The starting design was an antibody Fv directed at the Phhb protein from Scheffersomyces, and it sat across a mostly helical surface and its neighboring loops. All structures and binding changes described here were predicted by computation, not observed in experiments.

Target sequence: MSKLLGSKVVLEQLKVINSLGKTNRWSLQPLATNNGSSYLTAKYQLKTFKTTWKFLNEVAKTADELRHHPTIETTYNKIDIKLTTHDEENHVTELDLELAKAIEEIYTTKFDKSAS

Starting design: VH: EVQLVESGAEVKKPGASVKVSCKASGYDFTFALIHWVRQAPGQRLEWMGWILPRRGSTKYSQKFQDRVTITRDTSASTAYMELSSLRSEDTAIYYCARQLLLPPLSPEDLDKNDYYYWGQGTLVTVSS VL: QSALTQPASVSGSPGQSITISCTGTSSNIGGYTPISWFQQHPGKAPKLMLYDASKRASGVSSRFSGSKSGNTASLTISGLQAEDEADYYCSSGWILRPLVFGGGTKLTVL

Predicted starting complex, target first:
């Protein structure tokens, strides 16, 4: 049984992740259950449908390499991402944080026009 | 306490294969990477690949991808590296190294669970 | 993806400070990639000294410090001691990126 992360550790790691793009887009949200279930979530918006799918393809490649997959909802140029570890009873694990960090890096280094 | 114990030294002939094991203890084997890194005599450290035991996912160095296979047995907390079609230049010490998925925020948070731990190394000698 | 460049050797006298550089590119040292430093004495496995560019591993003396600026990471050892004589390797890598090592620096304490 892997060790479940405390919310303090998760929130501190989210500060590191959010500092990559100088945004606060990644947050920890509880599920409606009282067993400590939760997910990481972020929203992205790109300029065009084509650019959105280029970004999503990079995210998909990354998730496939880890064999760890996000929930993704997309409409045109908007993306809503949720990360949790289903086989840990929908608790956030280190894999969720690492994938969130990777997704934020992909965005900030390759897709964020405002990054200088 | 974290330990990575590798299998014993091996002597092989060119063209053979070698499989080195790395038995882990003292941490959750499934939630940290195991890297394989080799070092030929007098040479620099050379990354070969990693495995994430929880998922079985792997990533290989481009140099080794055609000859290396990294596997694990989660019930035995053991990772394996197999290198095929051995040549004399494959003579080296082969290390496993565990890397945590998250860097510790401070030493006090993970005072006995450092970001990396290395096995003792396995000498593989390839000679005719 | 290019290898990380370290000086082949550096030397210093007991009590001095020395700095070992590790230079790469924006894709391996620059940006968001964690940087680690390892010490290796002859015949021994590497030992982690610094991680995430500047954080000390458990039990590592405060004489060891690290920094990163642009595409260069630096390891500084102050108050040099005889036991610091070893090979030092920088590395960069995430779970999702190949782990890259520098060529190593032999530190001699004279």
């Amino acid at each position: 049984m892997s060790k479940l992360l405390g919310s303090k550790v998760v929130l501190e790691q989210l500060k590191v992740i959010n500092s990559l793009g100088k945004t606060n887009r990644w947050s920890l949200q509880p599920l409606a259950t009282n067993n400590g279930s939760s997910y990481l979530t972020a929203k992205y918006q790109l300029k065009t449908f084509k650019t959105t799918w280029k970004f999503l393809n990079e995210v998909a490649k990354t998730a496939d390499e880890l064999r760890h997959h996000p929930t993704i909802e997309t409409t045109y140029n908007k993306i809503d991402i949720k990360l949790t570890t289903h086989d840990e009873e929908n608790h956030v694990t280190e894999l969720d944080l690492e994938l969130a960090k990777a997704i934020e890096e992909i965005y900030t280094t390759k897709f964020d026009k405002s990054a200088s | 306490e974290v330990q990575l114990v590798e299998s014993g030294a091996e002597v092989k002939k060119p063209g053979a294969s070698v499989k080195v094991s790395c038995k882990a203890s003292g941490y959750d084997f499934t939630f940290a990477l195991i890297h394989w890194v080799r070092q030929a005599p007098g040479q620099r450290l050379e990354w070969m690949g990693w495995i994430l035991p929880r998922r079985g996912s792997t990533k290989y160095s481009q140099k080794f991808q055609d000859r290396v296979t990294i596997t694990r047995d989660t019930s035995a907390s053991t990772a394996y590296m197999e290198l095929s079609s051995l040549r004399s230049e494959d003579t080296a010490i082969y290390y496993c190294a565990r890397q945590l998925l998250l860097p510790p925020l401070s030493p006090e948070d993970l005072d006995k669970n450092d970001y990396y731990y290395w096995g003792q190394g396995t000498l593989v000698t390839v000679s005719s | 993806q290019s290898a990380l460049t370290q000086p082949a050797s550096v030397s210093g006298s007991p009590g001095q400070s020395i700095t070992i550089s590790c230079t790469g590119t924006s894709s391996n040292i620059g940006g968001y990639t964690p940087i680690s430093w390892f010490q290796q004495h002859p015949g021994k496995a590497p030992k982690l000294m610094l991680y995430d560019a500047s954080k000390r591993a458990s039990g590592v003396s405060s004489r060891f410090s690290g920094s990163k600026s642009g595409n260069t990471a630096s390891l500084t050892i102050s108050g040099l001691q005889a036991e610091d004589e070893a090979d030092y390797y920088c590395s960069s890598g995430w779970i999702l990126r190949p782990l890259v090592f520098g060529g190593g620096t032999k530190l001699t304490v004279l």

Numbering runs sequentially along each chain, not by an antibody scheme. Binder residues are marked VH or VL.

In CDR-H2, VH Arg54 and Arg55 reached the target's acidic Asp87–Glu88 loop. CDR-H3 laid leucines against the target's Glu12, Gln13, Glu94, Leu95 and Leu97. VL Tyr32 and CDR-L3 covered the target helix bearing Lys101 and Glu105.

## Design 1: VH 103

With VH P103I, the complex was predicted to be more tightly bound. In CDR-H3, VH Pro103 had only grazed the target's Gln13, whereas isoleucine hydrogen-bonded to it through the backbone. Proline lacks a backbone NH and restricts a loop, so removing it may have allowed this bond. The mutation entered the working design.

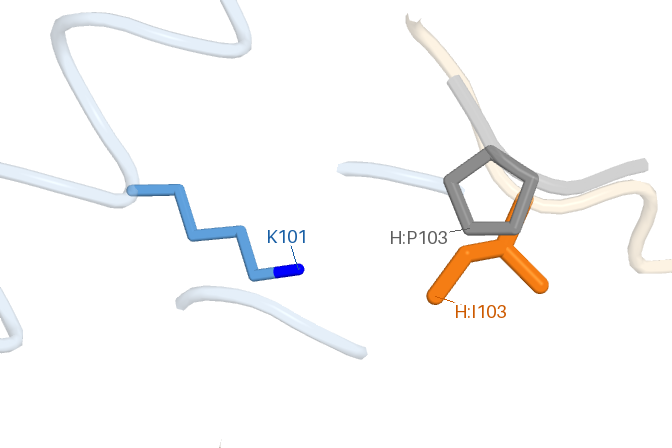
VH P103I is shown with the target's Lys101, with the old side chain gray, the new one orange and target residues blue. These views use one predicted model apiece and draw its polar contacts as dashes; a bond that most other predictions lack is treated as absent in the text.

## Design 2: VH 28 and 31

The VH D28V+F31Y variant was predicted to bind about as well as the working design. These CDR-H1 residues faced the target's N-terminus, which both aspartate and valine at VH 28 merely brushed. VH Tyr31 kept phenylalanine's contact with the target's Glu94, added Leu5 and hydrogen-bonded to the Lys3 backbone. Meanwhile, VH Arg54 exchanged its salt bridge to the target's Asp87 for one to Glu94. Gains and losses may have balanced, and neither mutation was kept.

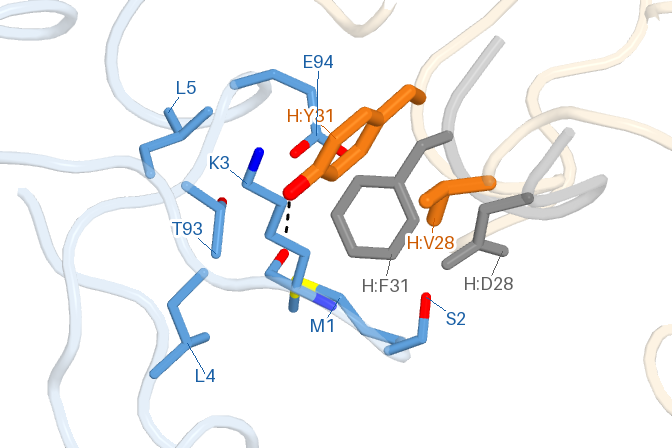
VH D28V+F31Y is shown with the target's Met1 through Leu5, Thr93 and Glu94.

## Design 3: VH 31 and 52

Taken together, VH F31Y+L52F appeared to strongly disfavor binding in the model. VH Tyr31 now lay against the target's Leu95 instead of Glu94. In CDR-H2, VH Phe52 retained leucine's contact with Leu95 and added Leu66, but VH Arg54 and Arg55 both lost their packing on Leu95. The rings may have crowded the arginines. Tyr31 had been tolerated before, casting suspicion on Phe52 or the combination. Both were discarded.

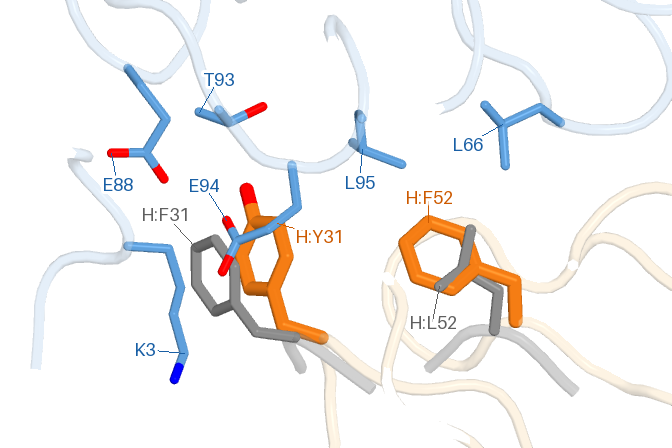
VH F31Y+L52F is shown with target residues including Leu66, Glu94 and Leu95.

## Design 4: VH 54 and 101

VH R54P+L101Y was predicted to make the binder far less potent than the working design. VH Arg54 had formed salt bridges with the target's Asp87 and Glu88, and VH Leu101 had rested against Glu94. The variant could not be placed reliably, leaving its contacts unknown. Proline removed a complementary charge and tyrosine added bulk to CDR-H3; either could have been responsible. Neither was retained.

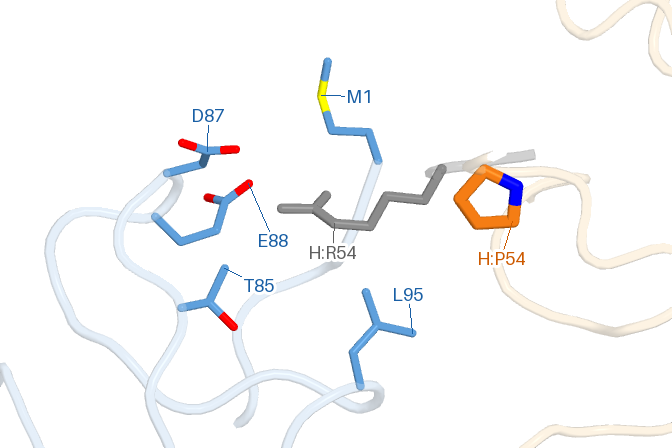
VH R54P is shown with target residues including Asp87, Glu88 and Leu95.

## Design 5: VH 101 and VL 32

Predicted binding with VH L101Y + VL Y32E worsened sharply, again without a trustworthy binding geometry. In CDR-L1, VL Tyr32 had covered the target's Leu20, Glu105 and Thr109 and hydrogen-bonded to the Leu20 backbone. Glutamate removed that ring and would bring negative charge near Glu105. VH L101Y, shared with the previous design, was also suspect but was never tested alone. The pair was dropped.

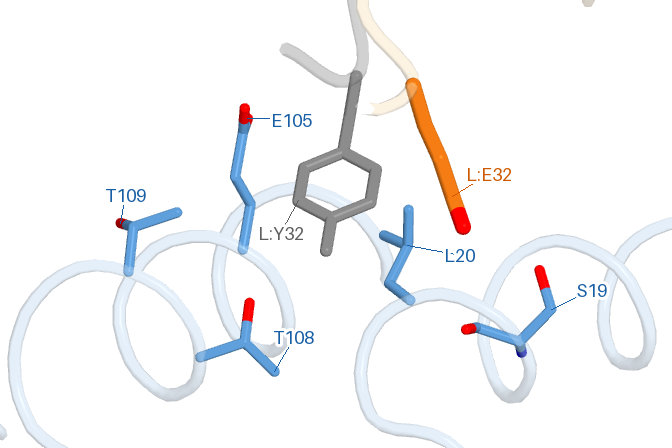
VL Y32E, laid onto the earlier design's pose, is shown with target residues including Leu20, Glu105 and Thr109.

## Design 6: VH 56 and 102

With VH G56Y+L102R, the modelled complex seemed about as tightly bound. VH Leu102 had nestled among the target's Leu5, Gln13, Glu94 and Leu97. Arginine gave up the leucine contacts but kept the others and formed a salt bridge with Glu94, perhaps in compensation. VH Tyr56 gained a backbone hydrogen bond to the target's Arg67, which glycine had scarcely reached, while VH Arg55 lost one. The working design stood.

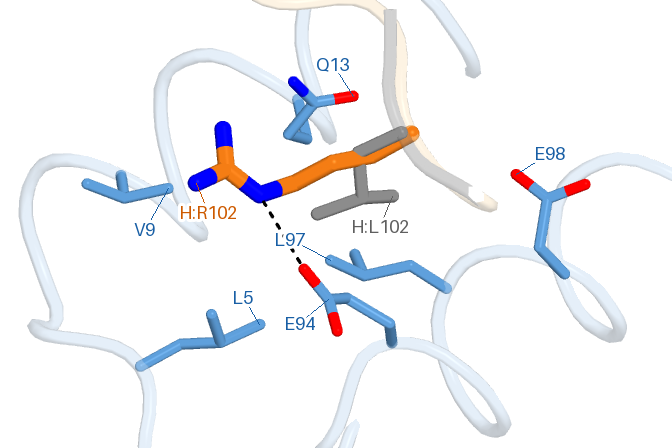
VH L102R is shown with target residues including Leu5, Gln13, Glu94 and Leu97.

## Design 7: VL 32 and 99

The VL Y32F+L99A variant was expected to bind about as avidly as the working design. VL Phe32 lost tyrosine's hydrogen bond but kept contact with the target's Leu20 and Glu105 and spread onto Val16, Ile17, Lys101 and Glu104. This suggested that the ring mattered more than the hydroxyl. Neither residue at VL 99, in CDR-L3, engaged the target consistently. Neither mutation was adopted.

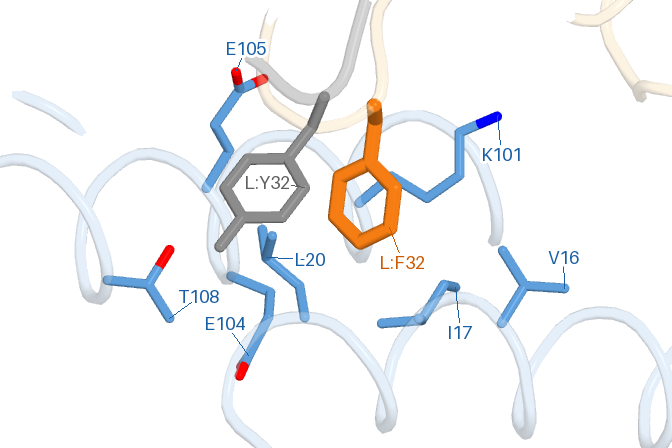
VL Y32F is shown with target residues including Val16, Ile17, Leu20 and Glu105.

## Design 8: VH 107 and VL 32

As a pair, VH P107S + VL Y32W appeared to favor binding in the prediction. VL Trp32 also gave up the hydrogen bond, and it spanned the target's Leu20, Gly21, Glu104, Glu105 and Thr108. Its broad indole plausibly suited this surface between helices. Neither residue at VH 107 made lasting contact, although serine could have changed how CDR-H3 settled, so the credit could not be divided. Both were carried forward.

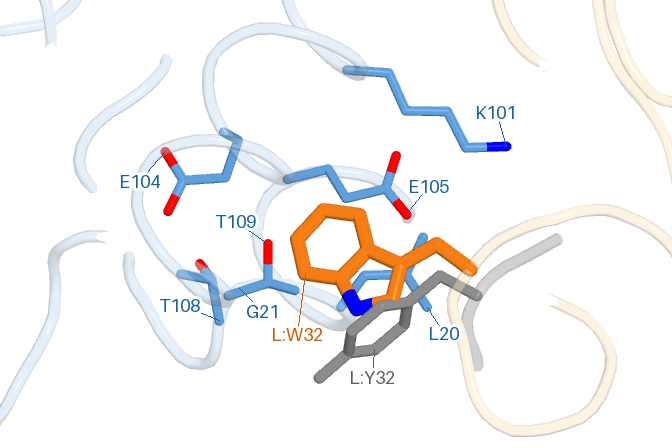
VL Y32W is shown with target residues including Leu20, Gly21, Glu104, Glu105 and Thr108.

## Design 9: VH 102

VH L102G was predicted to leave the binder much less potent than the working design. VH Leu102 had been touching the target's Leu5, Gln13, Glu94, Leu97 and Glu98; with glycine, no dependable arrangement emerged. Since arginine had been tolerated, this site probably needed a substantial side chain to fill it, though glycine may also have loosened the loop. Leucine stayed.

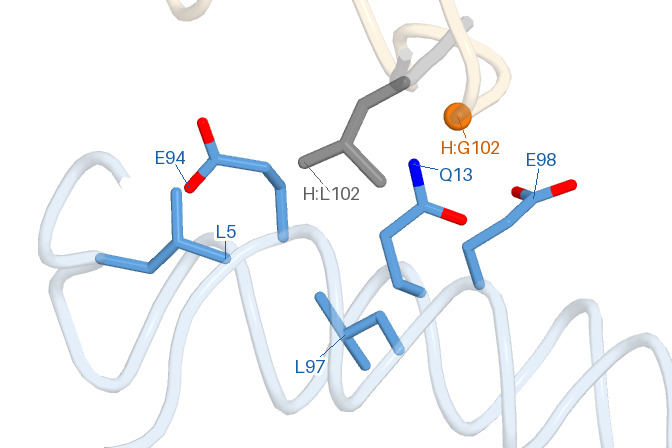
VH L102G is shown with the target's Leu5, Gln13, Glu94, Leu97 and Glu98.

## Design 10: VH 31 and VL 34

Computed binding with VH F31H + VL P34Y improved. VH His31 replaced phenylalanine's packing on the target's Ser2, Thr93 and Glu94 with a hydrogen bond to Glu94. In CDR-L1, VL Tyr34 hydrogen-bonded to the target's Lys101, where proline had made no persistent contact. VL Trp94 also switched from packing on the target's Glu98 to hydrogen-bonding with it. Polar rings may have suited these charged partners, though neither mutation was isolated. Both joined the working design.

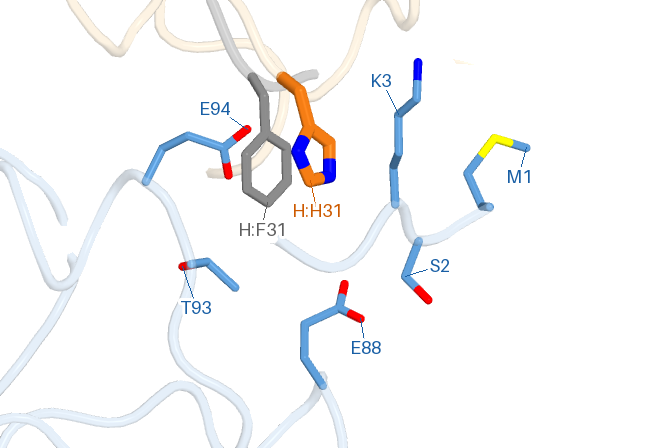
VH F31H is shown with target residues including Ser2, Thr93 and Glu94.

## Design 11: VH 108

With VH E108W, the predicted complex was about as tightly bound. This CDR-H3 glutamate had only skimmed the target's Lys8, and tryptophan leaned on Val9 instead. The added hydrophobic contact was perhaps too peripheral to matter, and it was not kept.

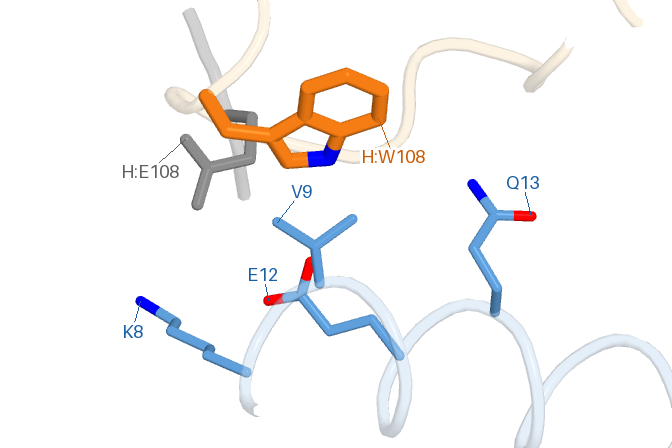
VH E108W is shown with the target's Lys8, Val9, Glu12 and Gln13.

## Design 12: VH 105 and VL 97

The VH L105D + VL R97Y variant was predicted to bind far less avidly than the working design, and its placement was unresolved. VH Leu105 had lain along the target's Glu12, Gln13 and Val16, where aspartate would reduce hydrophobic cover and might repel Glu12. Tyrosine could not reproduce the salt bridge from VL Arg97 to the target's Glu105. Either change could explain the loss, and both were rejected.

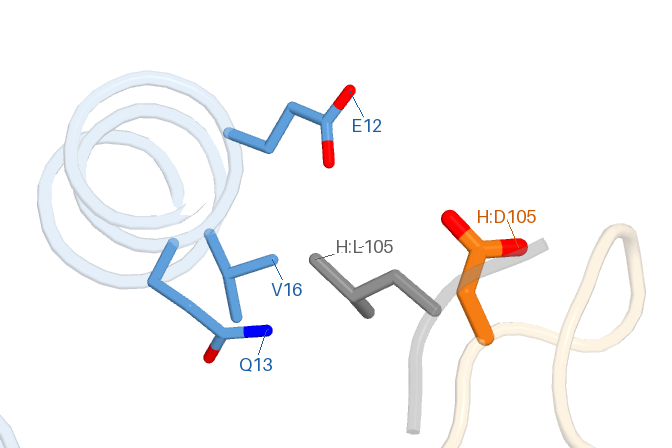
VH L105D is shown with the target's Glu12, Gln13 and Val16.

## Design 13: VH 55 and VL 95

Together, VH R55F + VL I95V appeared to disfavor modelled binding. VH Phe55 still packed against the target's Arg67 and Leu95, but lost arginine's salt bridge to Asp87 and its hydrogen bonds to His68 and the Arg67 backbone. The shorter VL Val95 kept contact with the target's Glu98 but no longer reached Leu66. Both losses may have contributed, and the working design was unchanged.

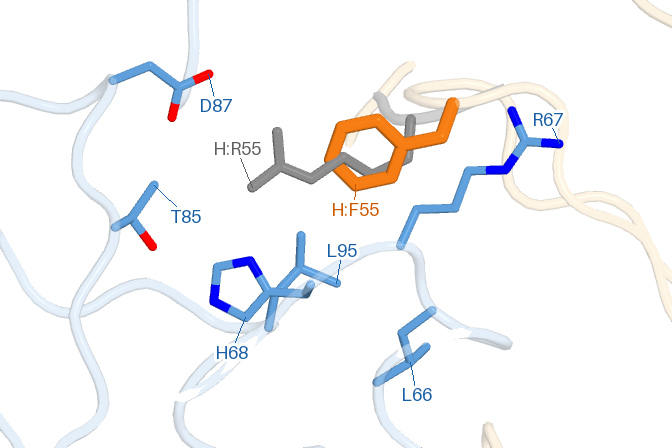
VH R55F is shown with target residues including Arg67, His68, Asp87 and Leu95.

## Design 14: VH 56 and VL 34

VH G56T + VL Y34E was predicted to leave the binder about as potent as the working design. VH Thr56, like tyrosine earlier, took up a backbone hydrogen bond to the target's Arg67 as VH Arg55 lost one. VL Glu34 formed no stable contact with the target's Lys101 despite its opposite charge, suggesting that tyrosine's hydrogen bond was dispensable here. Neither mutation was kept.

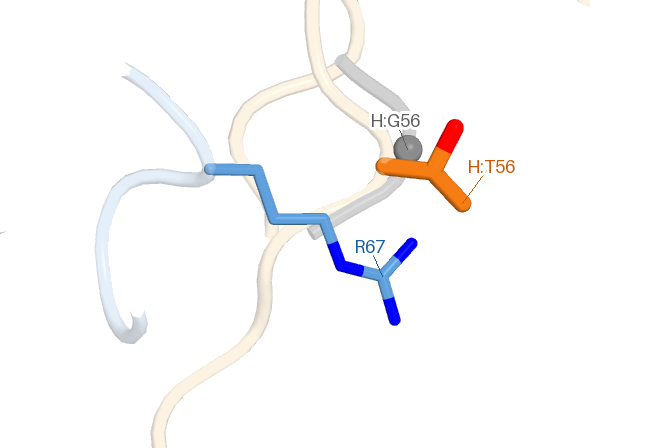
VH G56T is shown with the target's Arg67.

## What the predictions favored

The best design was design 10, carrying VH F31H+P103I+P107S and VL Y32W+P34Y. It had a confidently modelled interface and was predicted to bind far better than the start.

Final design: VH: EVQLVESGAEVKKPGASVKVSCKASGYDFTHALIHWVRQAPGQRLEWMGWILPRRGSTKYSQKFQDRVTITRDTSASTAYMELSSLRSEDTAIYYCARQLLLIPLSSEDLDKNDYYYWGQGTLVTVSS VL: QSALTQPASVSGSPGQSITISCTGTSSNIGGWTYISWFQQHPGKAPKLMLYDASKRASGVSSRFSGSKSGNTASLTISGLQAEDEADYYCSSGWILRPLVFGGGTKLTVL

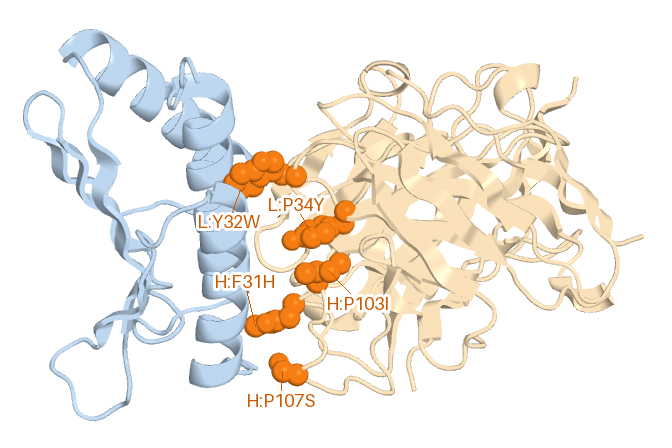
The final complex is shown with the target pale blue, the binder pale orange and side chains that differ from the start as orange spheres.

The predictions favored a substantial side chain at VH 102, beside the target's Glu94 and Leu97, and isoleucine over proline at VH 103. Evidence from paired mutations supported an aromatic at VL 32, preferably tryptophan, and possibly histidine at VH 31. It also favored keeping arginines at VH 54, VH 55 and VL 97 opposite the target's Asp87, Glu88 and Glu105, with aliphatic residues at VH 52, 101 and 105 and VL 95.

The clearest change to avoid was glycine at VH 102. Less certainly, the predictions argued against aromatic bulk at VH 52 or 101, and against acidic residues at VH 105 or VL 32, where the target already presented glutamates.